# Reading the interface between a minibinder and a GNAT acetyltransferase

The starting design is a 66-residue minibinder modelled against a putative GNAT-family acetyltransferase from Fructobacillus.

Target sequence: MKSRELALTDEVVYKNYKNSWKEKMVPTSSFTNQTFPDFVQKLKDDKVNKDGKFVPAETLFLFVNDVIVGSVQIRYDLTENLMIEGGHIGYGVSPDFRGLGYGNQLLELGLEKLRQKGIHQAVLTCNSSNENSKKIILKKHGILDARYSIEDKIKERYLINITS

Starting binder sequence: MSEEEKKKYKRAKEIASKYGVPLNPELEPGMKALEVALSFARWFHRQGKLTEKEFKEIEKKLEELR

Predicted complex (target, then binder):
């Protein structure tokens, strides 16, 4: 099991991962109609916030047996919008691999990346109805910070303290 | 991970390899051997890497380890 950035040689395995999602909301950004090389370059540019229009963000993919089972995006700064939806860490597990513990591993990876950047409090958001995300966050000692409504959905913001 | 889970995973890897379904050499702590193996078998079947007959065979053999 290995987490890493996408490389240009990953097109087939990435397309299999992308196509496994039946939901249109994927935490690691949209499945757009851009070419795969352009997508890989976009993810590289995101790391340094090349156009200055968002925050520095890193996207990593979890490879197991040469299959992408999930992904995580780590955002190293927060906007007002990210405080409401998205937070520091967005992750998702392919529907075919849910319930196996990969979500917990993706959150752990995101928390470690934040720690390495000197960020000691992670902000996470989820829908109030998302019991799996809440279980993972609470297992990492997340504390409910706020609860609010956006577009008829109840959202919850959690804070996780990262030691050292 | 229990010795029982290690034994199950070793047997699951043997079964999966006969059908060309790769599994990691070691099972990650806290994961259930048979659930991981079944998930990869289903994935390979969805990808067209296993026939329906092969998938039913591997699924049956893995379930017998439960």
């Amino acid at each position: 099991m290995k987490s890493r950035e996408l490389a240009l040689t990953d097109e087939v395995v990435y397309k299999n991962y992308k196509n496994s999602w039946k939901e249109k909301m994927v935490p690691t950004s949209s499945f757009t109609n851009q070419t795969f090389p352009d997508f890989v370059q976009k993810l590289k540019d995101d790391k340094v916030n090349k156009d200055g229009k968002f925050v520095p963000a890193e996207t990593l993919f979890l490879f197991v047996n040469d299959v992408i089972v999930g992904s995580v995006q780590i955002r190293y700064d927060l906007t007002e919008n990210l405080m409401i939806e998205g937070g520091h860490i967005g992750y998702g597990v392919s529907p075919d691999f849910r319930g196996l513990g990969y979500g917990n591993q993706l959150l752990e990876l995101g928390l470690e990346k934040l720690r390495q950047k000197g960020i000691h409090q992670a902000v996470l958001t989820c829908n109030s109805s998302n019991e799996n995300s809440k279980k993972i966050i609470l297992k990492k000692h997340g504390i409910l910070d706020a609860r609010y409504s956006i577009e008829d959905k109840i959202k919850e913001r959690y804070l996780i303290n990262i030691t050292s | 991970m229990s010795e029982e889970e290690k034994k199950k995973y070793k047997r699951a890897k043997e079964i999966a390899s006969k059908y060309g379904v790769p599994l990691n050499p070691e099972l990650e702590p806290g994961m259930k051997a048979l659930e991981v193996a079944l998930s990869f078998a289903r994935w390979f079947h969805r990808q067209g890497k296993l026939t329906e007959k092969e998938f039913k065979e591997i699924e049956k053999k893995l379930e017998e380890l439960r």

The binder meets the target with its second helix and the loop before it. From the helix, S39 rests on target F97, F40 lies against target V64, N65, V67 and F97, and W43 spans target N16, S20, V67, D96 and F97. Further along, R46 forms a salt bridge with target D96, and Q47 meets target N16.

In the binder's loop, P22 leans on target N65 and makes a backbone hydrogen bond to it, while N24 bonds to that same residue's backbone. Binder E28 and M31 touch target M1 and Y102, respectively.

All structures and binding outcomes here are computational estimates, and none has been measured. Every swap is in the binder.

## 1. What do E35K and S39A do together?

The pair is expected to enhance affinity over the start. Position 35 only grazes target L100 with either charge, and A39 rests on target F97 as serine did. Binder K32 gains a hydrogen bond to the backbone of target L100, and V36 settles against that leucine. The P22 hydrogen bond and the E28 and M31 contacts are lost.

Alanine may suit an aromatic neighbour better than polar serine does, but this design cannot separate the swaps. Both are carried forward.

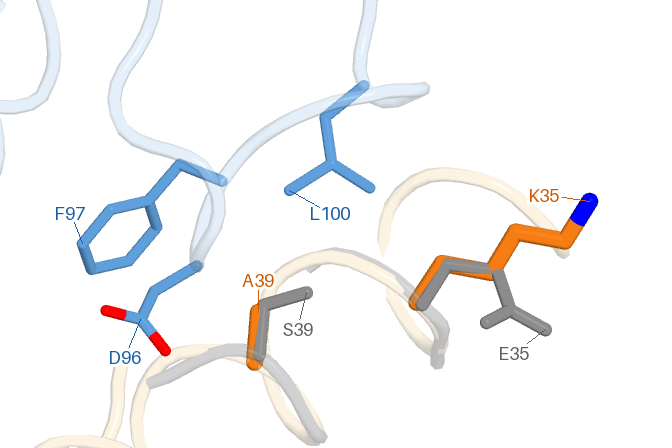
S39A and E35K beside target D96, F97 and L100, with old side chains in gray, new ones in orange and target residues in blue. Throughout, dashed lines are the polar contacts of just the one model drawn; the text follows the consensus of the predictions, so the two can differ.

## 2. How does P25V in the loop compare?

It ranks higher and becomes the best design so far. Proline had no consistent partner on the target, whereas valine lies against target V64 and N65. Binder P22 and N24 gain backbone hydrogen bonds to target N65, and M31 returns to target Y102, although P22 sits less snugly and K32 and V36 loosen from target L100. Valine probably supplies useful nonpolar surface while letting the backbone settle differently.

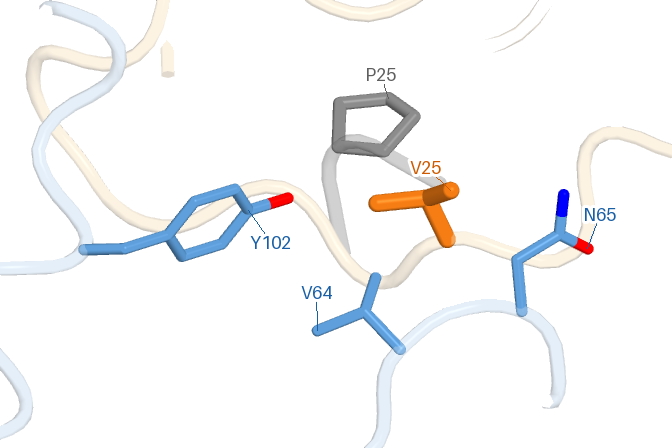
P25V near target V64, N65 and Y102, with the old binder laid onto the new pose.

## 3. What follows from L23Q?

This swap is expected to hurt greatly. Leucine only brushes target N65, yet with glutamine that touch goes, along with the P22 and N24 backbone bonds and the contact between V25 and target V64. L23 may support the loop's shape from within the binder, a job that a polar side chain would do poorly.

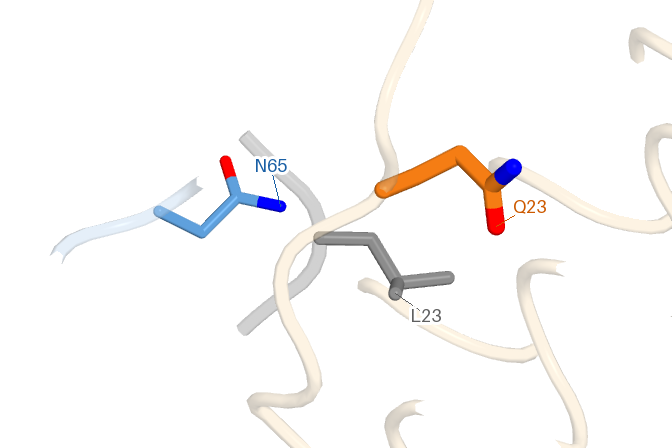
L23Q beside target N65.

## 4. Where does a design with P22Q and A39Y rank?

It ranks far lower than the best design so far. Beforehand, P22 bonds to target N65 and A39 sits against target F97; afterward, the binder cannot be placed reliably. Tyrosine may be too bulky for this spot, or the loop may need proline's stiffness, but neither swap can be blamed alone.

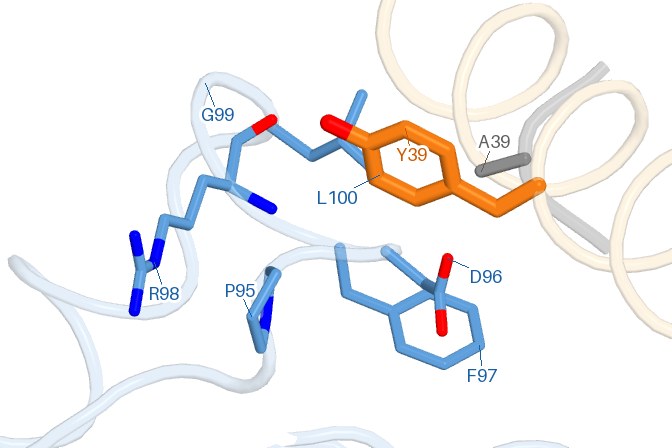
A39Y among target P95, D96, F97, R98, G99 and L100, with the variant laid onto the earlier design's pose.

## 5. What is the effect of F40I?

A large reduction in affinity is expected. Phenylalanine reaches target V64, N65, V67 and F97 at once, and with isoleucine the model finds no dependable arrangement for the complex. Both residues are hydrophobic, so the likely difference is shape: a shorter, branched side chain cannot cover the same surface as a flat ring.

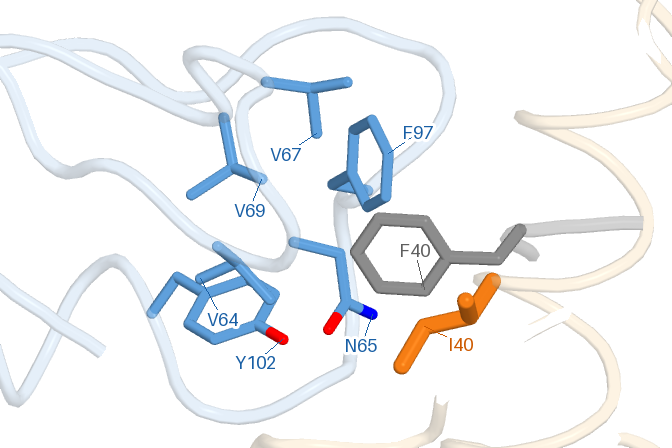
F40I with target V64, N65, V67, V69, F97 and Y102.

## 6. How do P22E and E28A fare?

Together they are expected to hurt badly. E22 keeps the backbone bond to target N65, while A28 gives up glutamate's faint contact with target Q105. Binder N24 loses its backbone bond and V25 leaves target V64 and N65, and new contacts from binder V21, V36 and F44 apparently do not compensate. The loop seems to shift, though either swap could be responsible.

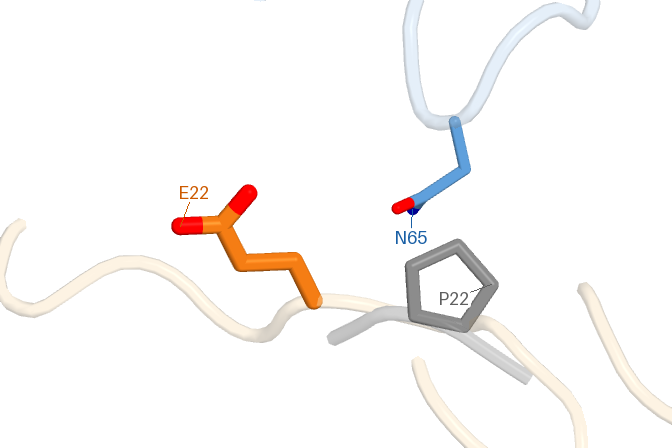
P22E near target N65, with the old binder laid onto the new pose.

## 7. What happens with L23R?

The design ranks far lower. Arginine does not keep leucine's light touch on target N65, the P22 backbone bond disappears, and V25 parts from target V64 and N65. As with glutamine, the losses fall mainly on neighbours, which supports a structural role for L23.

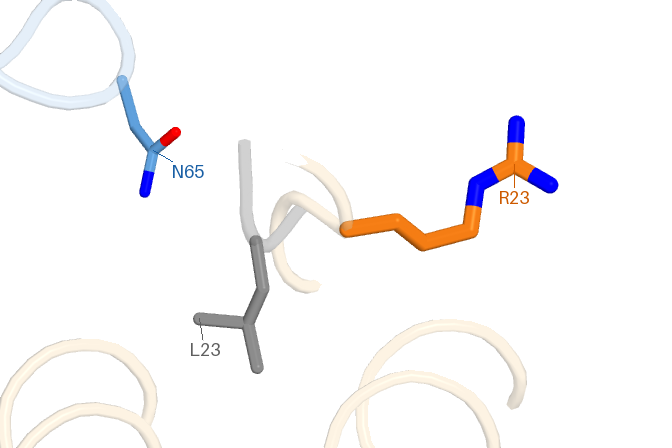
L23R next to target N65.

## 8. How does A39G change the ranking?

It puts the design far below the best so far. Alanine's methyl group rests on target F97, whereas glycine only skims target D96 and F97. Removing the methyl probably leaves a gap against the ring, and glycine's flexibility may also weaken the helix.

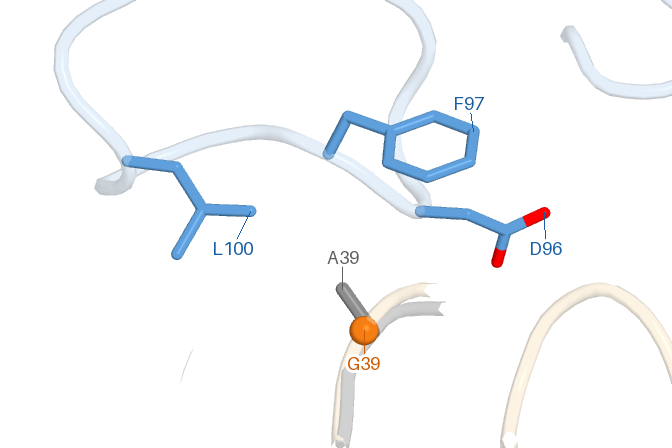
A39G facing target D96, F97 and L100.

## 9. What does V36T do in the second helix?

It is expected to reduce affinity. Valine and threonine both make only glancing contact with target L100 and Y102, so the contacts do not explain the result. Threonine has a similar shape but replaces a methyl with a hydroxyl, which may be less comfortable in nonpolar surroundings.

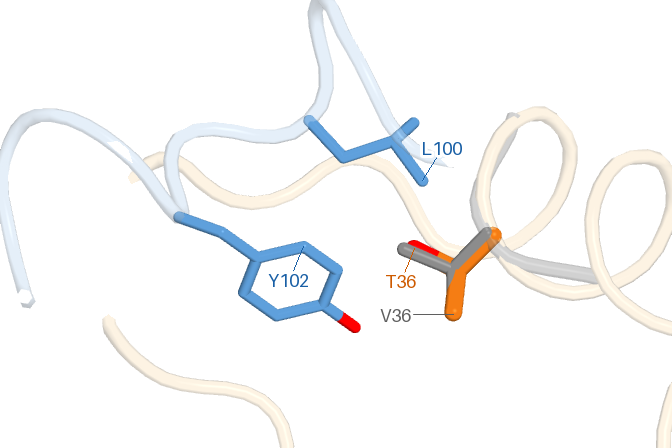
V36T near target L100 and Y102.

## 10. How does L23S fare?

Serine here is expected to hurt severely. It lacks leucine's marginal contact with target N65, both loop backbone bonds to that residue are lost, and V25 leaves target V64. Binder P22 now leans on target N65, and Q47 gains a hydrogen bond to target N16, but these seem a poor exchange. A small polar residue appears no better at supporting the loop than a long one.

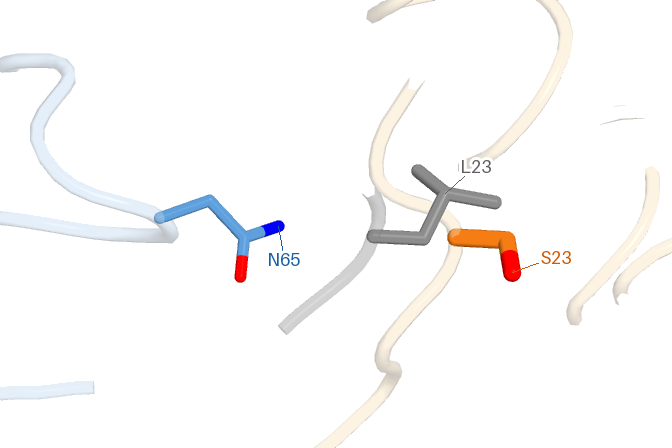
L23S alongside target N65.

## 11. What is the effect of E28I?

This swap is expected to help, and it joins E35K, S39A and P25V in the best design so far. Glutamate only grazed target Q105, while isoleucine nestles against target G101 and Q105, where a loop leads into a helix. Binder M31 and V36 also gain contact with target L100, and Q47 hydrogen-bonds to target N16. Glycine leaves the target's backbone exposed, and a nonpolar side chain can plausibly cover it without the cost of stripping water from a charge.

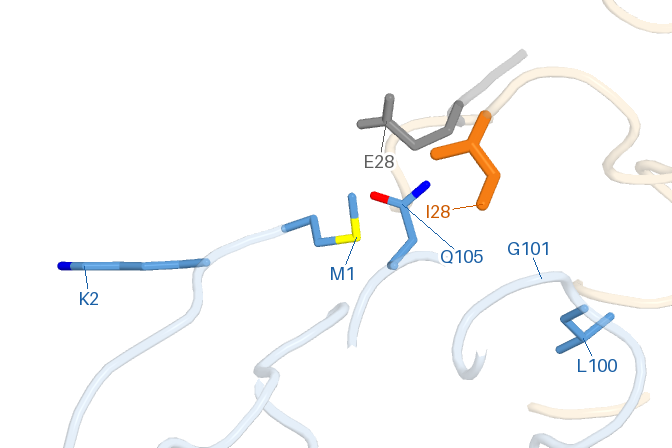
E28I with target M1, K2, L100, G101 and Q105.

## 12. Where does P29K leave the design?

It ranks far lower. Neither proline nor lysine has a lasting contact with the target. Binder V36 loosens from target L100 and R46 fits more closely against target D96, changes that hardly explain so large a drop. Proline's ring restricts the backbone and may hold the loop in a useful shape beside I28.

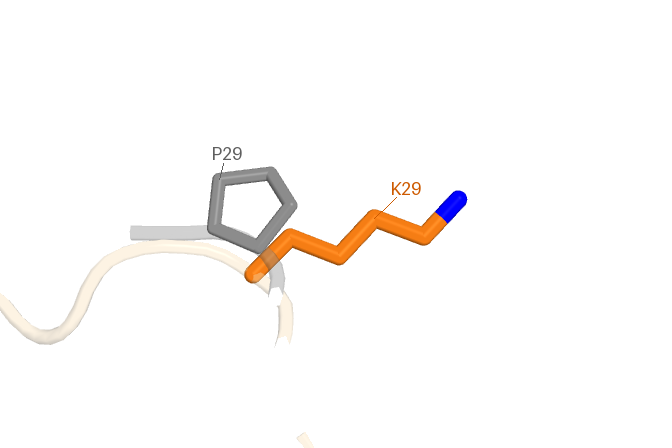
P29K, with no target residue close enough to be drawn.

## 13. What comes of reversing a charge with K35E?

The ranking is essentially unchanged, and K35 stays. Either side chain just brushes target L100, so the sign of the charge seems to matter little. This swap undoes half of design 1 and suggests that S39A supplied that gain, although the binder has changed elsewhere since then.

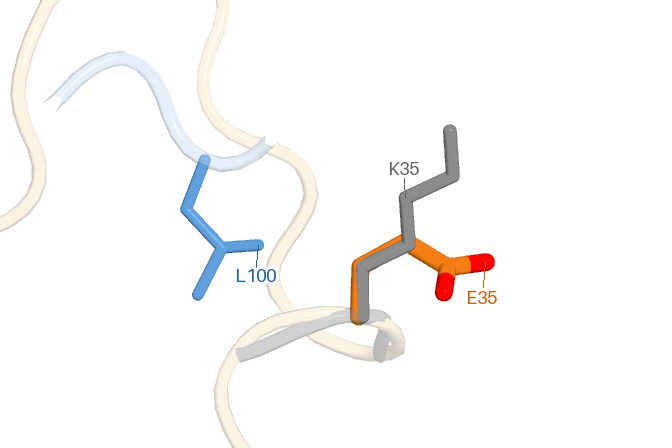
K35E beside target L100.

## 14. What about K35G at the same position?

Glycine is expected to reduce affinity. Position 35 keeps its faint touch on target L100, but binder M31 and V36 lose their hold on that leucine, and I28 leaves target G101. Lysine and glutamate both suit a helix better than glycine does, so a less stable helix is a plausible cause.

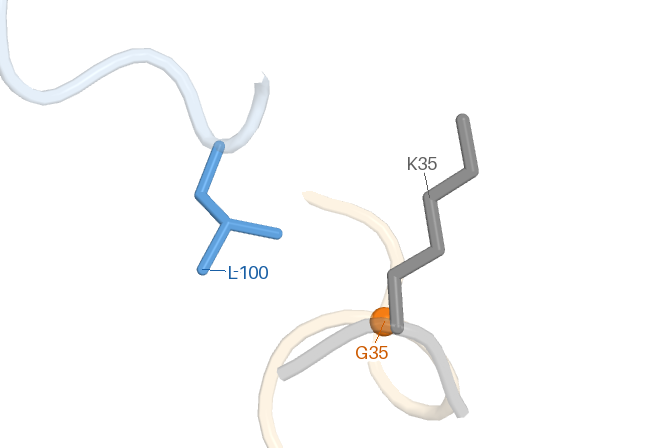
K35G near target L100.

## 15. How does N24P compare?

It ranks lower than the best design so far. Proline meets target V64 but lacks asparagine's backbone bond to target N65. Binder L23 bonds to N65 instead and I28 reaches target M1, while P22 loses its bond and V25 its contacts. Proline has no backbone NH to donate and limited freedom to turn, which may realign the loop.

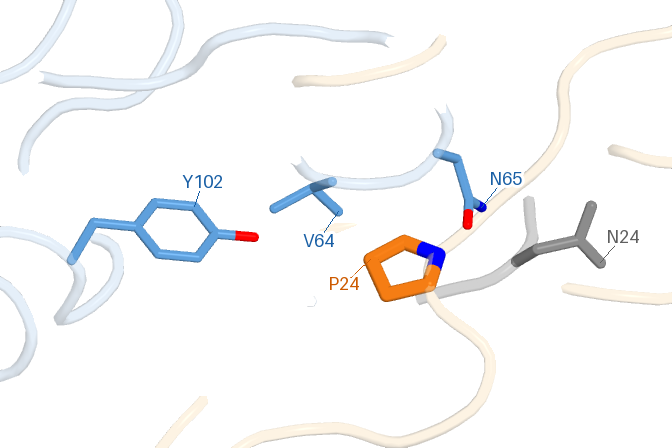
N24P with target V64, N65 and Y102.

## 16. What does A39L do?

It is expected to hurt. Leucine keeps alanine's contact with target F97 and adds target L100. Binder K35 also settles against target G99 and L100, bonding to the backbone of G99. These added contacts do not account for a lower rank; the larger side chain may strain a fit that suits a methyl group.

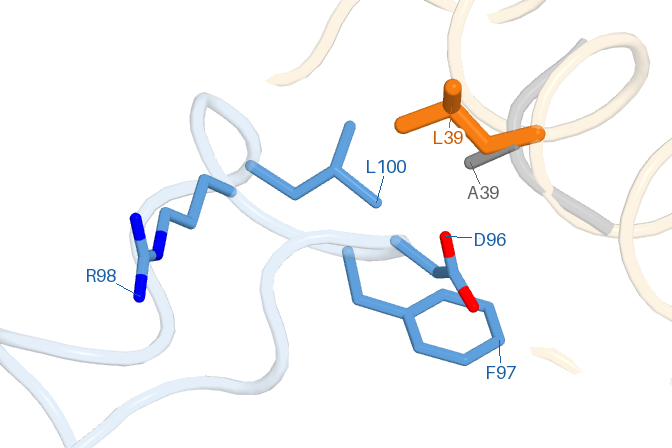
A39L facing target D96, F97, R98 and L100.

## 17. What is the outcome of L23A?

Affinity is expected to fall sharply. Alanine grazes target N65 much as leucine does, but binder V25 slips from that residue and V36 from target L100, even as P22 and R46 gain contact. Since alanine is nonpolar too, leucine's bulk probably matters as well as its hydrophobicity.

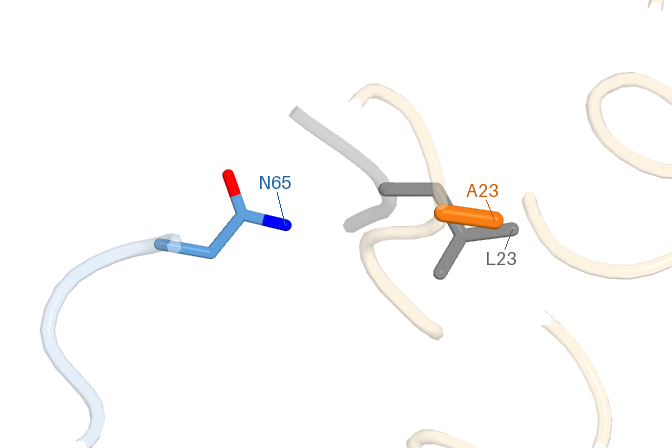
L23A beside target N65.

## 18. How do L23M and V25L fare together?

The pair ranks far lower. Methionine keeps the light touch on target N65, while L25 holds target V64 but loses N65. Binder P22 leans on N65, and the N24 backbone bond to it disappears. Both swaps preserve hydrophobic character, so the loop appears sensitive to shape, though their separate effects are unknown.

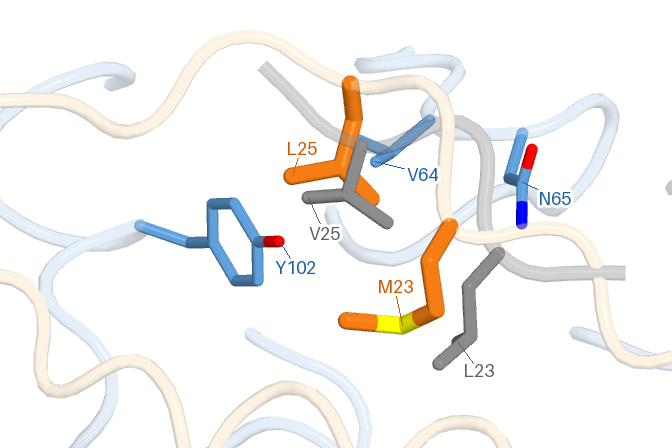
V25L and L23M near target V64, N65 and Y102.

## What this target wants from a binder

The best design overall is design 11, which carries P25V, E28I, E35K and S39A. It ranks far higher than the start, and its interface is predicted with confidence.

Final binder sequence: MSEEEKKKYKRAKEIASKYGVPLNVELIPGMKALKVALAFARWFHRQGKLTEKEFKEIEKKLEELR

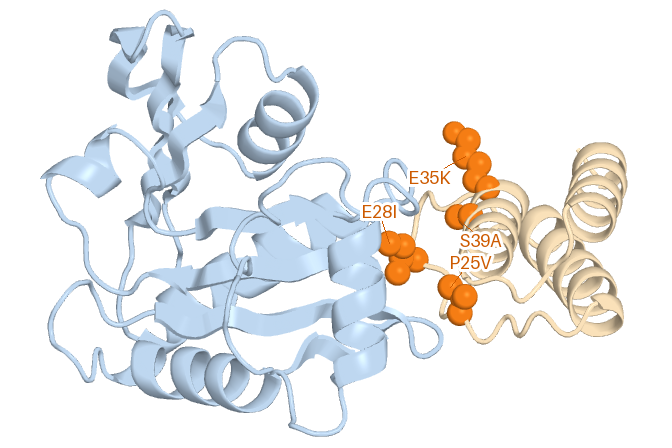
The whole final complex, with the target in pale blue, the binder in pale orange and the side chains that differ from the start as orange spheres.

On the binder's second helix, the predictions favor aromatic F40 across target V64, N65, V67 and F97, small A39 against target F97, and nonpolar V36 beside target L100. Alanine outranks both glycine and leucine at position 39, while position 35 accepts either lysine or glutamate. W43 covers a broad patch, R46 pairs with target D96, and Q47 hydrogen-bonds to target N16, although no swap tests these three.

In the binder's loop, the predictions favor backbone hydrogen bonds from P22 and N24 to target N65, followed by hydrophobic side chains: V25 at target V64 and N65, I28 at target G101 and Q105, and M31 at target L100 and Y102. They also favor keeping L23 and P29, which probably shape the loop despite having little or no contact with the target.

The predictions argue against glycine at binder positions 35 and 39, bulk at 39, threonine at 36, isoleucine at 40, proline at 24, and polar, charged or small replacements for L23.